# Tuning a nanobody against glycerol-3-phosphate cytidylyltransferase

The site on this bacterial enzyme, glycerol-3-phosphate cytidylyltransferase, posed a mixed chemical problem. Aromatic rings lay among acidic, basic and polar groups, so a binder had to cover greasy surface without burying a charge or leaving a hydrogen-bonding group unpartnered. All structures and binding effects described here came from computation, with none measured at the bench.

Target sequence: MEKVITYGTFDLLHWGHIRLLERARALGDHLTVVLSTDEFNKLKGKEAFHNFEQRKYLLEAIKHVDVVIPETAWDQKITDIQSNEINIFVMGDDWEGQFDFLTPYCDVCYLERTKDISTTYIKEQLAQA

Starting nanobody: QVQLVESGGGLVQAGGSLRLSCTASGYTGIFAPMAWYRQAPGKERELVAAIFPEGGTNYADSVKGRFTISRDNTKNTVSLQMDSLKPEDTAVYYCNAKSPSLSSPSPEEFWGQGTQVTVSS

This is the structural model for those sequences.
Amino acid sequence: MEKVITYGTFDLLHWGHIRLLERARALGDHLTVVLSTDEFNKLKGKEAFHNFEQRKYLLEAIKHVDVVIPETAWDQKITDIQSNEINIFVMGDDWEGQFDFLTPYCDVCYLERTKDISTTYIKEQLAQA
Amino acid sequence: QVQLVESGGGLVQAGGSLRLSCTASGYTGIFAPMAWYRQAPGKERELVAAIFPEGGTNYADSVKGRFTISRDNTKNTVSLQMDSLKPEDTAVYYCNAKSPSLSSPSPEEFWGQGTQVTVSS
């Protein structure tokens, strides 16, 4: 069994998120998504449109996602990998190299982004209404 | 508007030391990683070192044991202590900061203008 993990906030889900999750799931047999809590986002200087429970509910409806767990701290990745017996850590390739400190614990994979999708554009259109 | 301003570059003899500093302004949160990259003429930009808010660090193999990255989260400042410098370390060094996006898998990313480090033999 090849278990995959990925991290994010996943606010205002769009098909680019779905494509990333599909590709992450395809690397293995089981995908864990670690979802930033509202409190953790506040530490990052950000506030999501949907709260944690709403974002979790949406993610759990996606067929590519097997389990959702909370991200509450900067330093939980090694513990998450070990506790969930993760084989593959995956993020988008804009993060290339940044998580290589995880290579002693599991495989680290960076996925190329799906073009032509911007949540910023969506938010800007909504703000104009 | 987020601005990253580097300082501390210059000319130094091989075996010498330099300390680079970068301060971010215009950002109200804590950047997920802050990092130093470098680019020598005719070469691709490469990661030198990165540091996460909790102190987790990554170093390029070529600088391990010689360079030390540190950060001050209250000031959004990252520093790079460069010891035992070699001519191969000659490059423009760029400060980088990333902030995870709420709704995009791609982070928001910010770059400084760069500071020259020249190591003479």

Residues are numbered sequentially along each chain, without an antibody numbering scheme. Each variant was built on the current lead, the best design up to that point, and compared with it.

## 1. Tryptophan in place of Tyr27

With tryptophan in place of Tyr27, the nanobody was expected to bind far more tightly than the starting design, and it became the current lead. This CDR1 tyrosine had hydrogen-bonded to the backbone of target Lys44, whereas tryptophan made no consistent contact. The binder's Phe31 settled against target Phe40, Leu43 and Lys44, although contacts elsewhere with Trp74 and Gln98 were lost. The benefit may therefore have been indirect, arising from a repositioned loop.

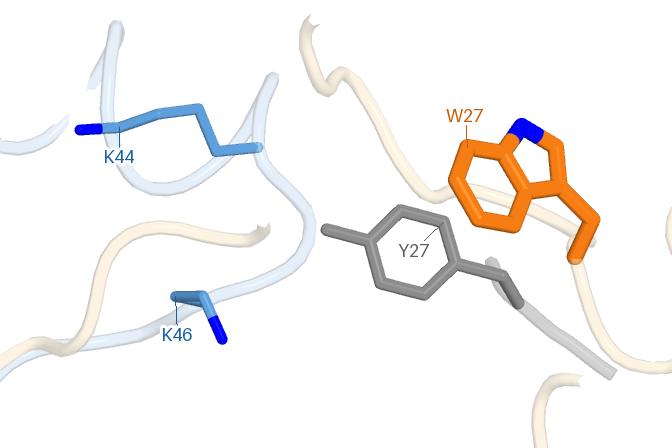
Tryptophan in place of Tyr27 near target Lys44 and Lys46, with the old side chain gray, the new one orange and target residues blue. These views use one predicted model apiece and draw its polar contacts as dashes; the text counts only contacts that most of the models share.

## 2. Aspartate in place of Ser106

After aspartate replaced Ser106 in CDR3, predicted affinity fell far below that of the current lead. The serine had hydrogen-bonded to target Asp94 and Arg113. The variant could not be placed with confidence, so its contacts were unknown, but repulsion between the new carboxylate and Asp94 was a plausible cause.

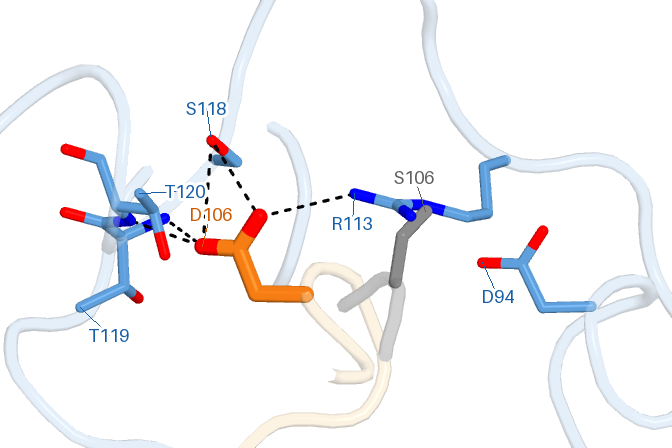
Aspartate in place of Ser106, with target Asp94, Arg113 and Thr119.

## 3. Threonine in place of Ser106

For threonine in place of Ser106, the prediction was a loss of affinity. Threonine kept the hydrogen bond to target Asp94 but dropped the one to Arg113, and the binder's Phe31 left target Lys44. Both substitutions suggested that bridging this acid and base called for a small, neutral hydroxyl, with little room for an extra methyl group.

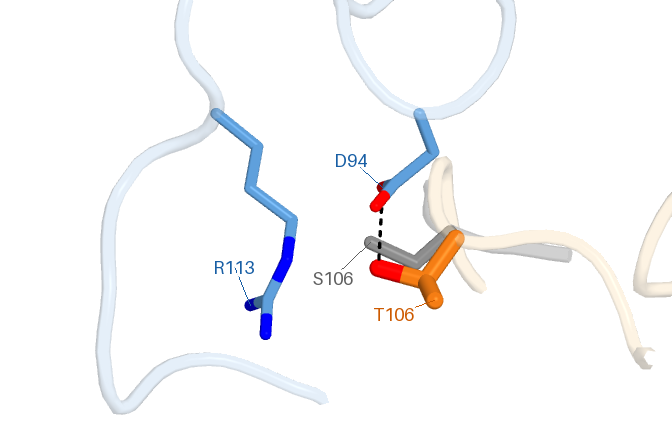
Threonine in place of Ser106, with target Asp94 and Arg113.

## 4. Aspartate in place of Ser103

With aspartate in place of Ser103, the current lead remained by far the better predicted binder. This CDR3 serine had rested against target Asp11 while its backbone hydrogen-bonded to His14 and His17. No reliable binding geometry emerged for the variant. A larger, negative side chain may have been hard to accommodate so near Asp11.

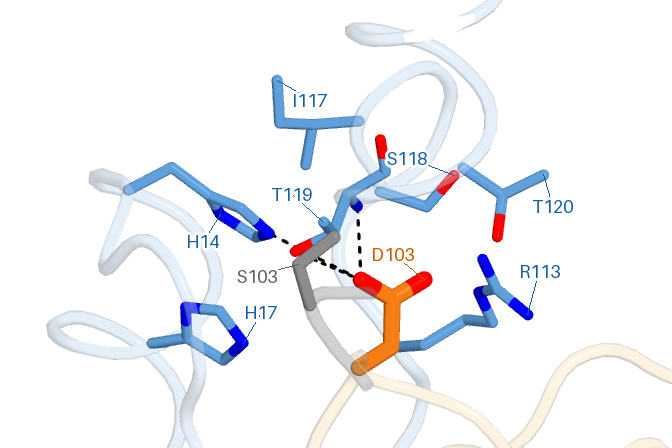
Aspartate in place of Ser103, with target His14, His17 and Thr119.

## 5. Glycine in place of Pro100

Glycine in place of Pro100 was expected to make binding much weaker. The CDR3 proline had lain against target Lys44, Trp74 and Trp95, while glycine only grazed Lys44 and Lys46. The nanobody shifted, exchanging its Phe31 contacts for others through Trp27 and Ile30. Removing the ring probably sacrificed both a nonpolar surface and a restraint on the loop's shape.

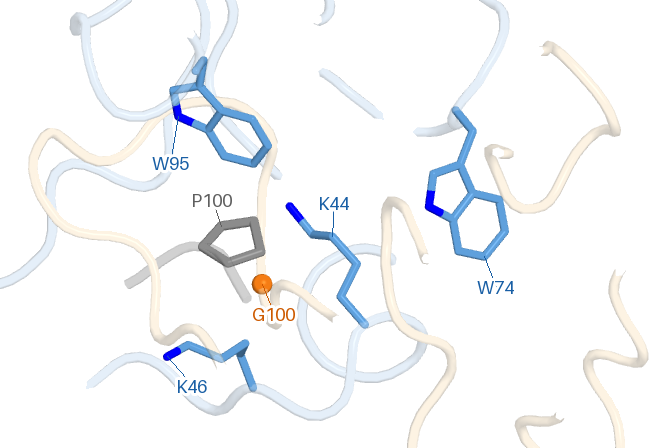
Glycine in place of Pro100, with target Lys44, Lys46, Trp74 and Trp95.

## 6. Isoleucine in place of Gly56

After isoleucine replaced Gly56, the model showed a gain in affinity, and this variant became the current lead. The CDR2 glycine had made no lasting contact, but isoleucine reached target Asp75 and Phe101. A branched hydrocarbon suits the surface of an aromatic ring, and the gain likely came from covering more of Phe101 without giving up other contacts.

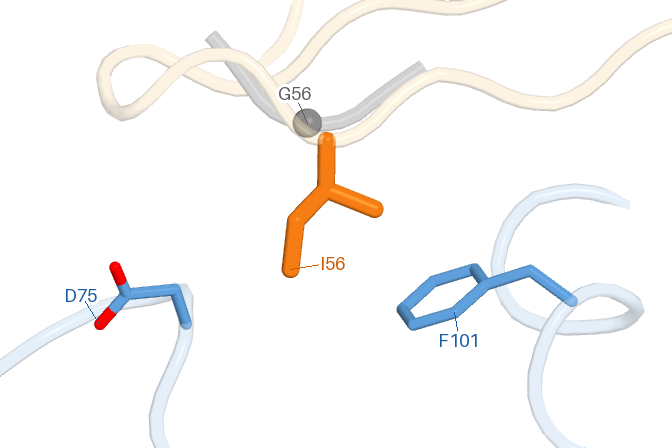
Isoleucine in place of Gly56, with target Asp75 and Phe101.

## 7. Leucine in place of Gly29

For leucine in place of Gly29, the computed outcome was lower affinity. This CDR1 glycine had brushed target Leu43, yet leucine found no stable partner. The binder's Phe31 also lost its hold on target Phe40 and Trp74. Glycine permits backbone angles that leucine disfavors, so the mutation may have distorted the loop.

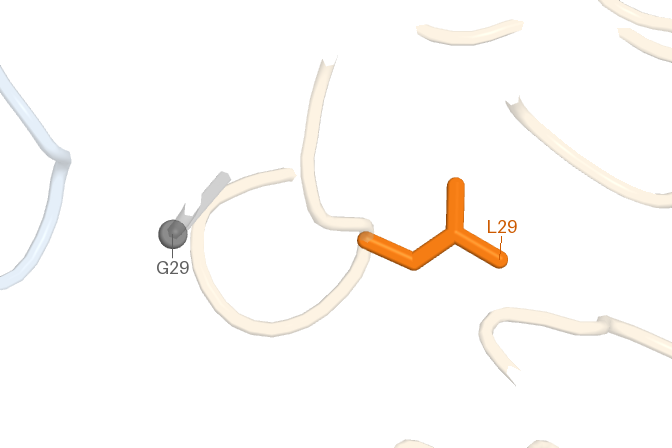
Leucine in place of Gly29, with the old binder laid onto the new pose and no target residue close enough to draw.

## 8. Aspartate in place of Ser103, with Ile56 present

When aspartate replaced Ser103 in the lead carrying Ile56, that lead was again much the stronger binder in the model. This time a pose was available. Aspartate hydrogen-bonded to target Ser118 and Thr119, but the serine's contacts with Asp11, His14 and His17 were gone, as were several made by binder Phe31. The new hydrogen bonds apparently could not make up for leaving the histidines.

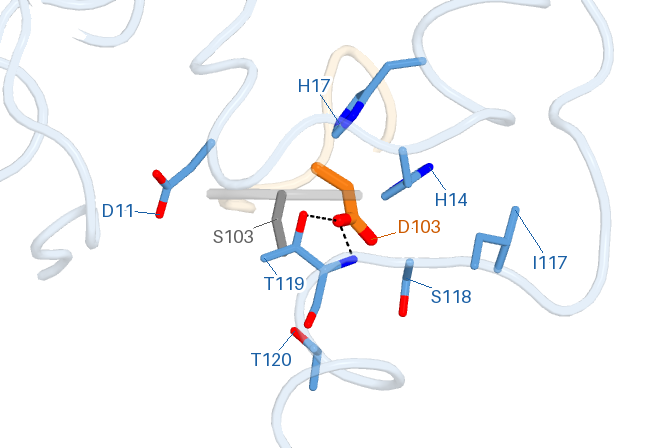
Aspartate in place of Ser103, with target Asp11, His14, His17, Ser118 and Thr119.

## 9. Isoleucine in place of Leu102

The variant with isoleucine in place of Leu102 was expected to bind more weakly. Both CDR3 side chains nestled against target Thr9, Lys46, Glu47 and Ala48, and isoleucine also touched Asp11. However, leucine had formed backbone-to-backbone hydrogen bonds with Phe10 and Asp11, and isoleucine lost the link to Phe10. Branching closer to the main chain may have spoiled that pairing.

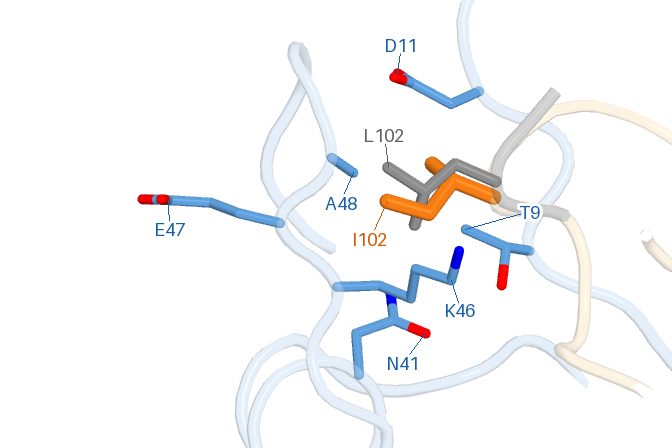
Isoleucine in place of Leu102, with target Thr9, Asp11, Lys46, Glu47 and Ala48.

## 10. Tyrosine in place of Phe52

After tyrosine replaced Phe52, predicted affinity dropped sharply. The CDR2 phenylalanine had sat among target Trp74, Phe99 and Phe101. Tyrosine kept only Phe101 of these and hydrogen-bonded to the backbone of Gln98, while the CDR1 contacts rearranged. Satisfying the added hydroxyl seemed to draw the ring away from its aromatic neighbors.

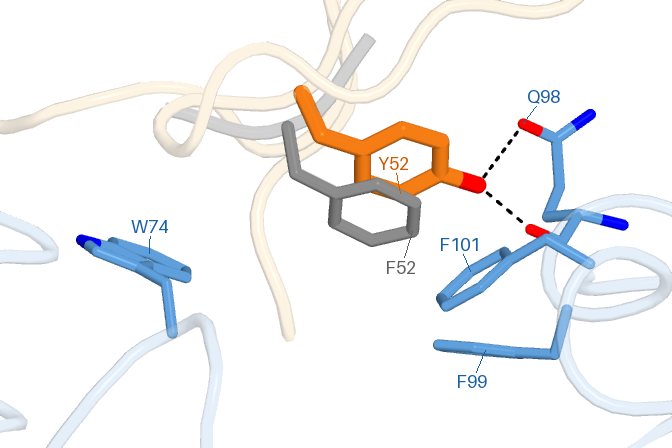
Tyrosine in place of Phe52, with target Trp74, Gln98, Phe99 and Phe101.

## 11. Asparagine in place of Thr57

For asparagine in place of Thr57, the model forecast weaker binding. The CDR2 threonine had only skimmed target Phe101, and asparagine had no regular contact. Elsewhere, binder Phe31 and Ser103 lost backbone hydrogen bonds to target Trp74 and Thr119, respectively, and binder Glu54 left target Ala73. The local contacts did not explain these wider changes.

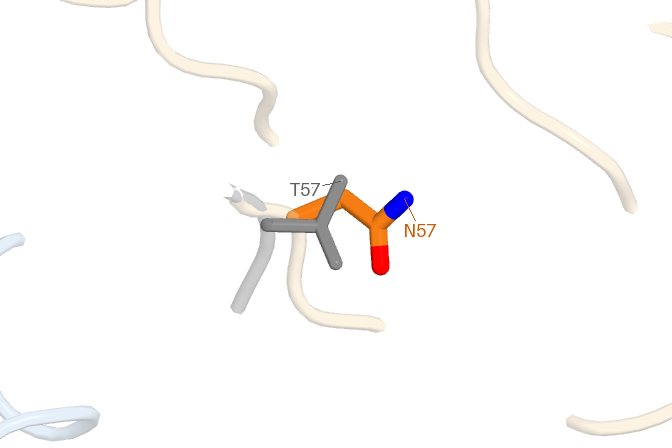
Asparagine in place of Thr57, with no target residue close enough to draw.

## 12. Leucine in place of Pro33

With leucine in place of Pro33, the current lead was outperformed in the prediction, and the variant took over. The CDR1 proline had touched target Trp74 and Trp95, whereas leucine lay against Trp95 and Gln98. Binder Ile30 and Ala32 now covered Trp74, and Ile30 paired its backbone with that of target Leu43. Binder Phe31 withdrew from target Phe40, Leu43 and Lys44. Leucine may have let the loop settle differently while keeping a nonpolar surface against Trp95.

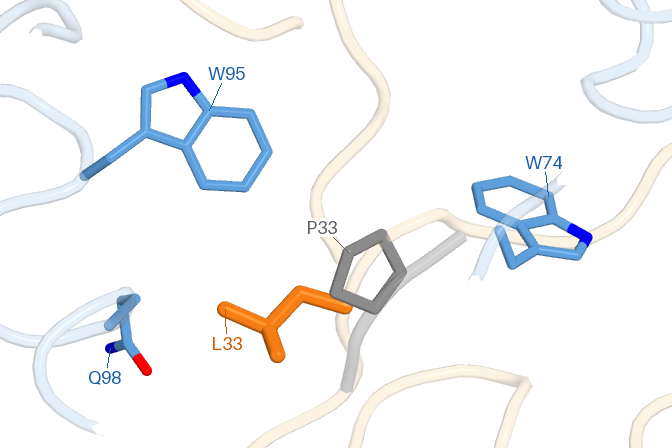
Leucine in place of Pro33, with target Trp74, Trp95 and Gln98.

## 13. Isoleucine in place of Pro107

Isoleucine in place of Pro107 was expected to leave binding about as tight as before, and the lead was retained. Both CDR3 residues leaned on target Asp94 and Trp95, and isoleucine added a hydrogen bond from its backbone to Asp94. Meanwhile, binder Lys98 lost its bond to the Asp94 backbone, and binder Leu102 lost contacts with target Phe10 and Glu47. These changes may have cancelled out.

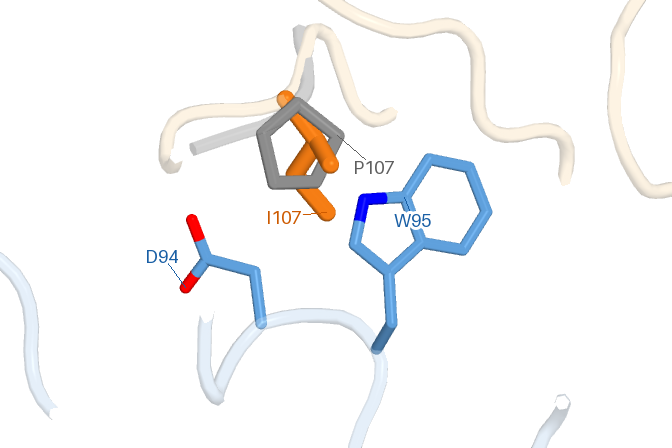
Isoleucine in place of Pro107, with target Asp94 and Trp95.

## 14. Glutamate in place of Leu33

After glutamate replaced Leu33, the model showed a large loss of affinity. Glutamate still touched target Gln98 but gave up Trp95, and binder Asn58, Leu102 and Ser103 lost hydrogen bonds. Proline and leucine had both offered Trp95 a hydrocarbon surface, which suggested that a carboxylate was a poor neighbor for this ring.

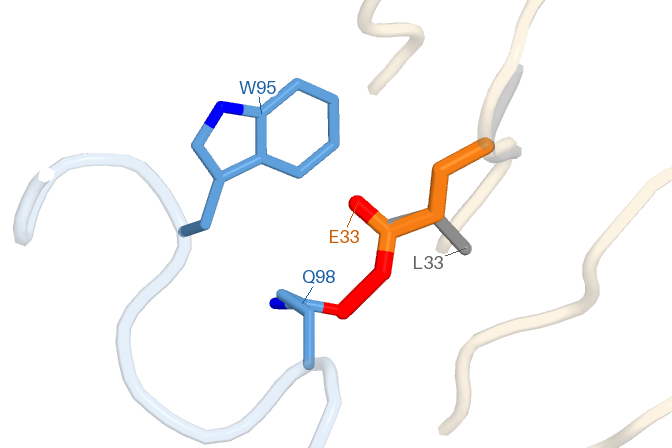
Glutamate in place of Leu33, with target Trp95 and Gln98.

## 15. Tyrosine in place of Phe31

For tyrosine in place of Phe31, the predicted result was far weaker binding. In the current lead, this CDR1 phenylalanine made only glancing contact with target Trp74, and the variant yielded no dependable pose. So light a contact did not account for so large an effect.

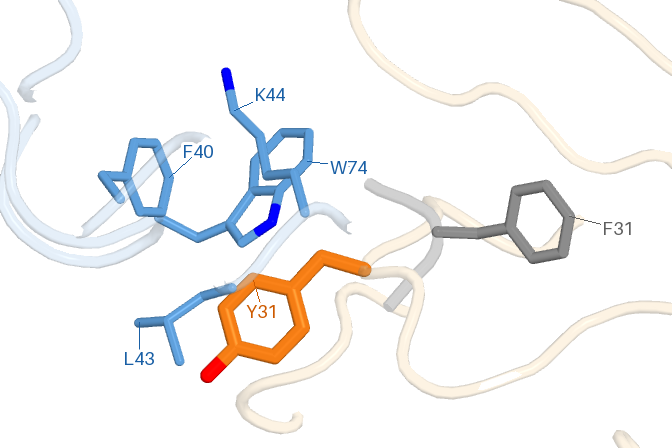
Tyrosine in place of Phe31, with target Phe40, Leu43, Lys44 and Trp74.

## What the target wanted

The best design combined Trp27, Leu33 and Ile56. It was predicted to bind far better than the starting nanobody, though its interface was modelled with only moderate confidence.

Final nanobody: QVQLVESGGGLVQAGGSLRLSCTASGWTGIFALMAWYRQAPGKERELVAAIFPEGITNYADSVKGRFTISRDNTKNTVSLQMDSLKPEDTAVYYCNAKSPSLSSPSPEEFWGQGTQVTVSS

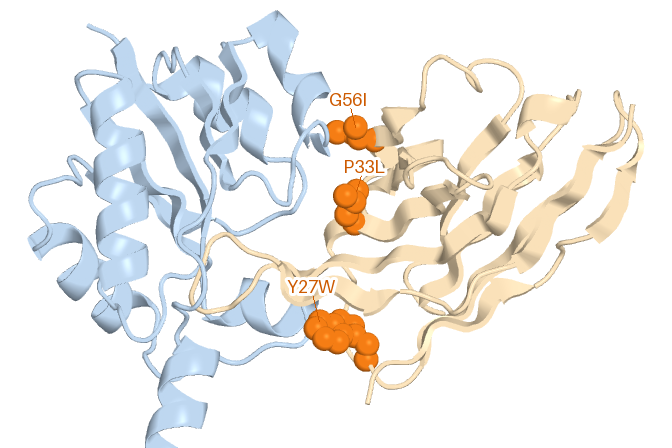
The final complex, with the target pale blue, the binder pale orange and the side chains that differ from the start as orange spheres.

The predictions favored nonpolar side chains over the target's aromatic surface. Binder Leu33 and Pro100 covered Trp95, Phe52 met Phe99 and Phe101, and Ile56 extended the cover of Phe101. Position 107 accepted proline or isoleucine. Tryptophan was preferred at position 27, and in the final model it hydrogen-bonded to the backbone of target Lys44 and rested on Lys46.

In the polar part of the site, the predictions favored a precise CDR3 fit: leucine at 102 to pair with the backbone of target Phe10 and Asp11, serine at 103 beside His17 and Thr119, and serine at 106 to bridge Asp94 and Arg113. Binder Glu108 formed a salt bridge with target Lys46, although its importance went untested.

The models argued against acidic residues at binder positions 33, 103 and 106, tyrosine at 31 and 52, and branching near the backbone at 102 and 106. They also favored keeping Gly29, Thr57 and Pro100. New hydrogen bonds brought no predicted benefit in the variants that lost aromatic packing or CDR3 anchoring to make them.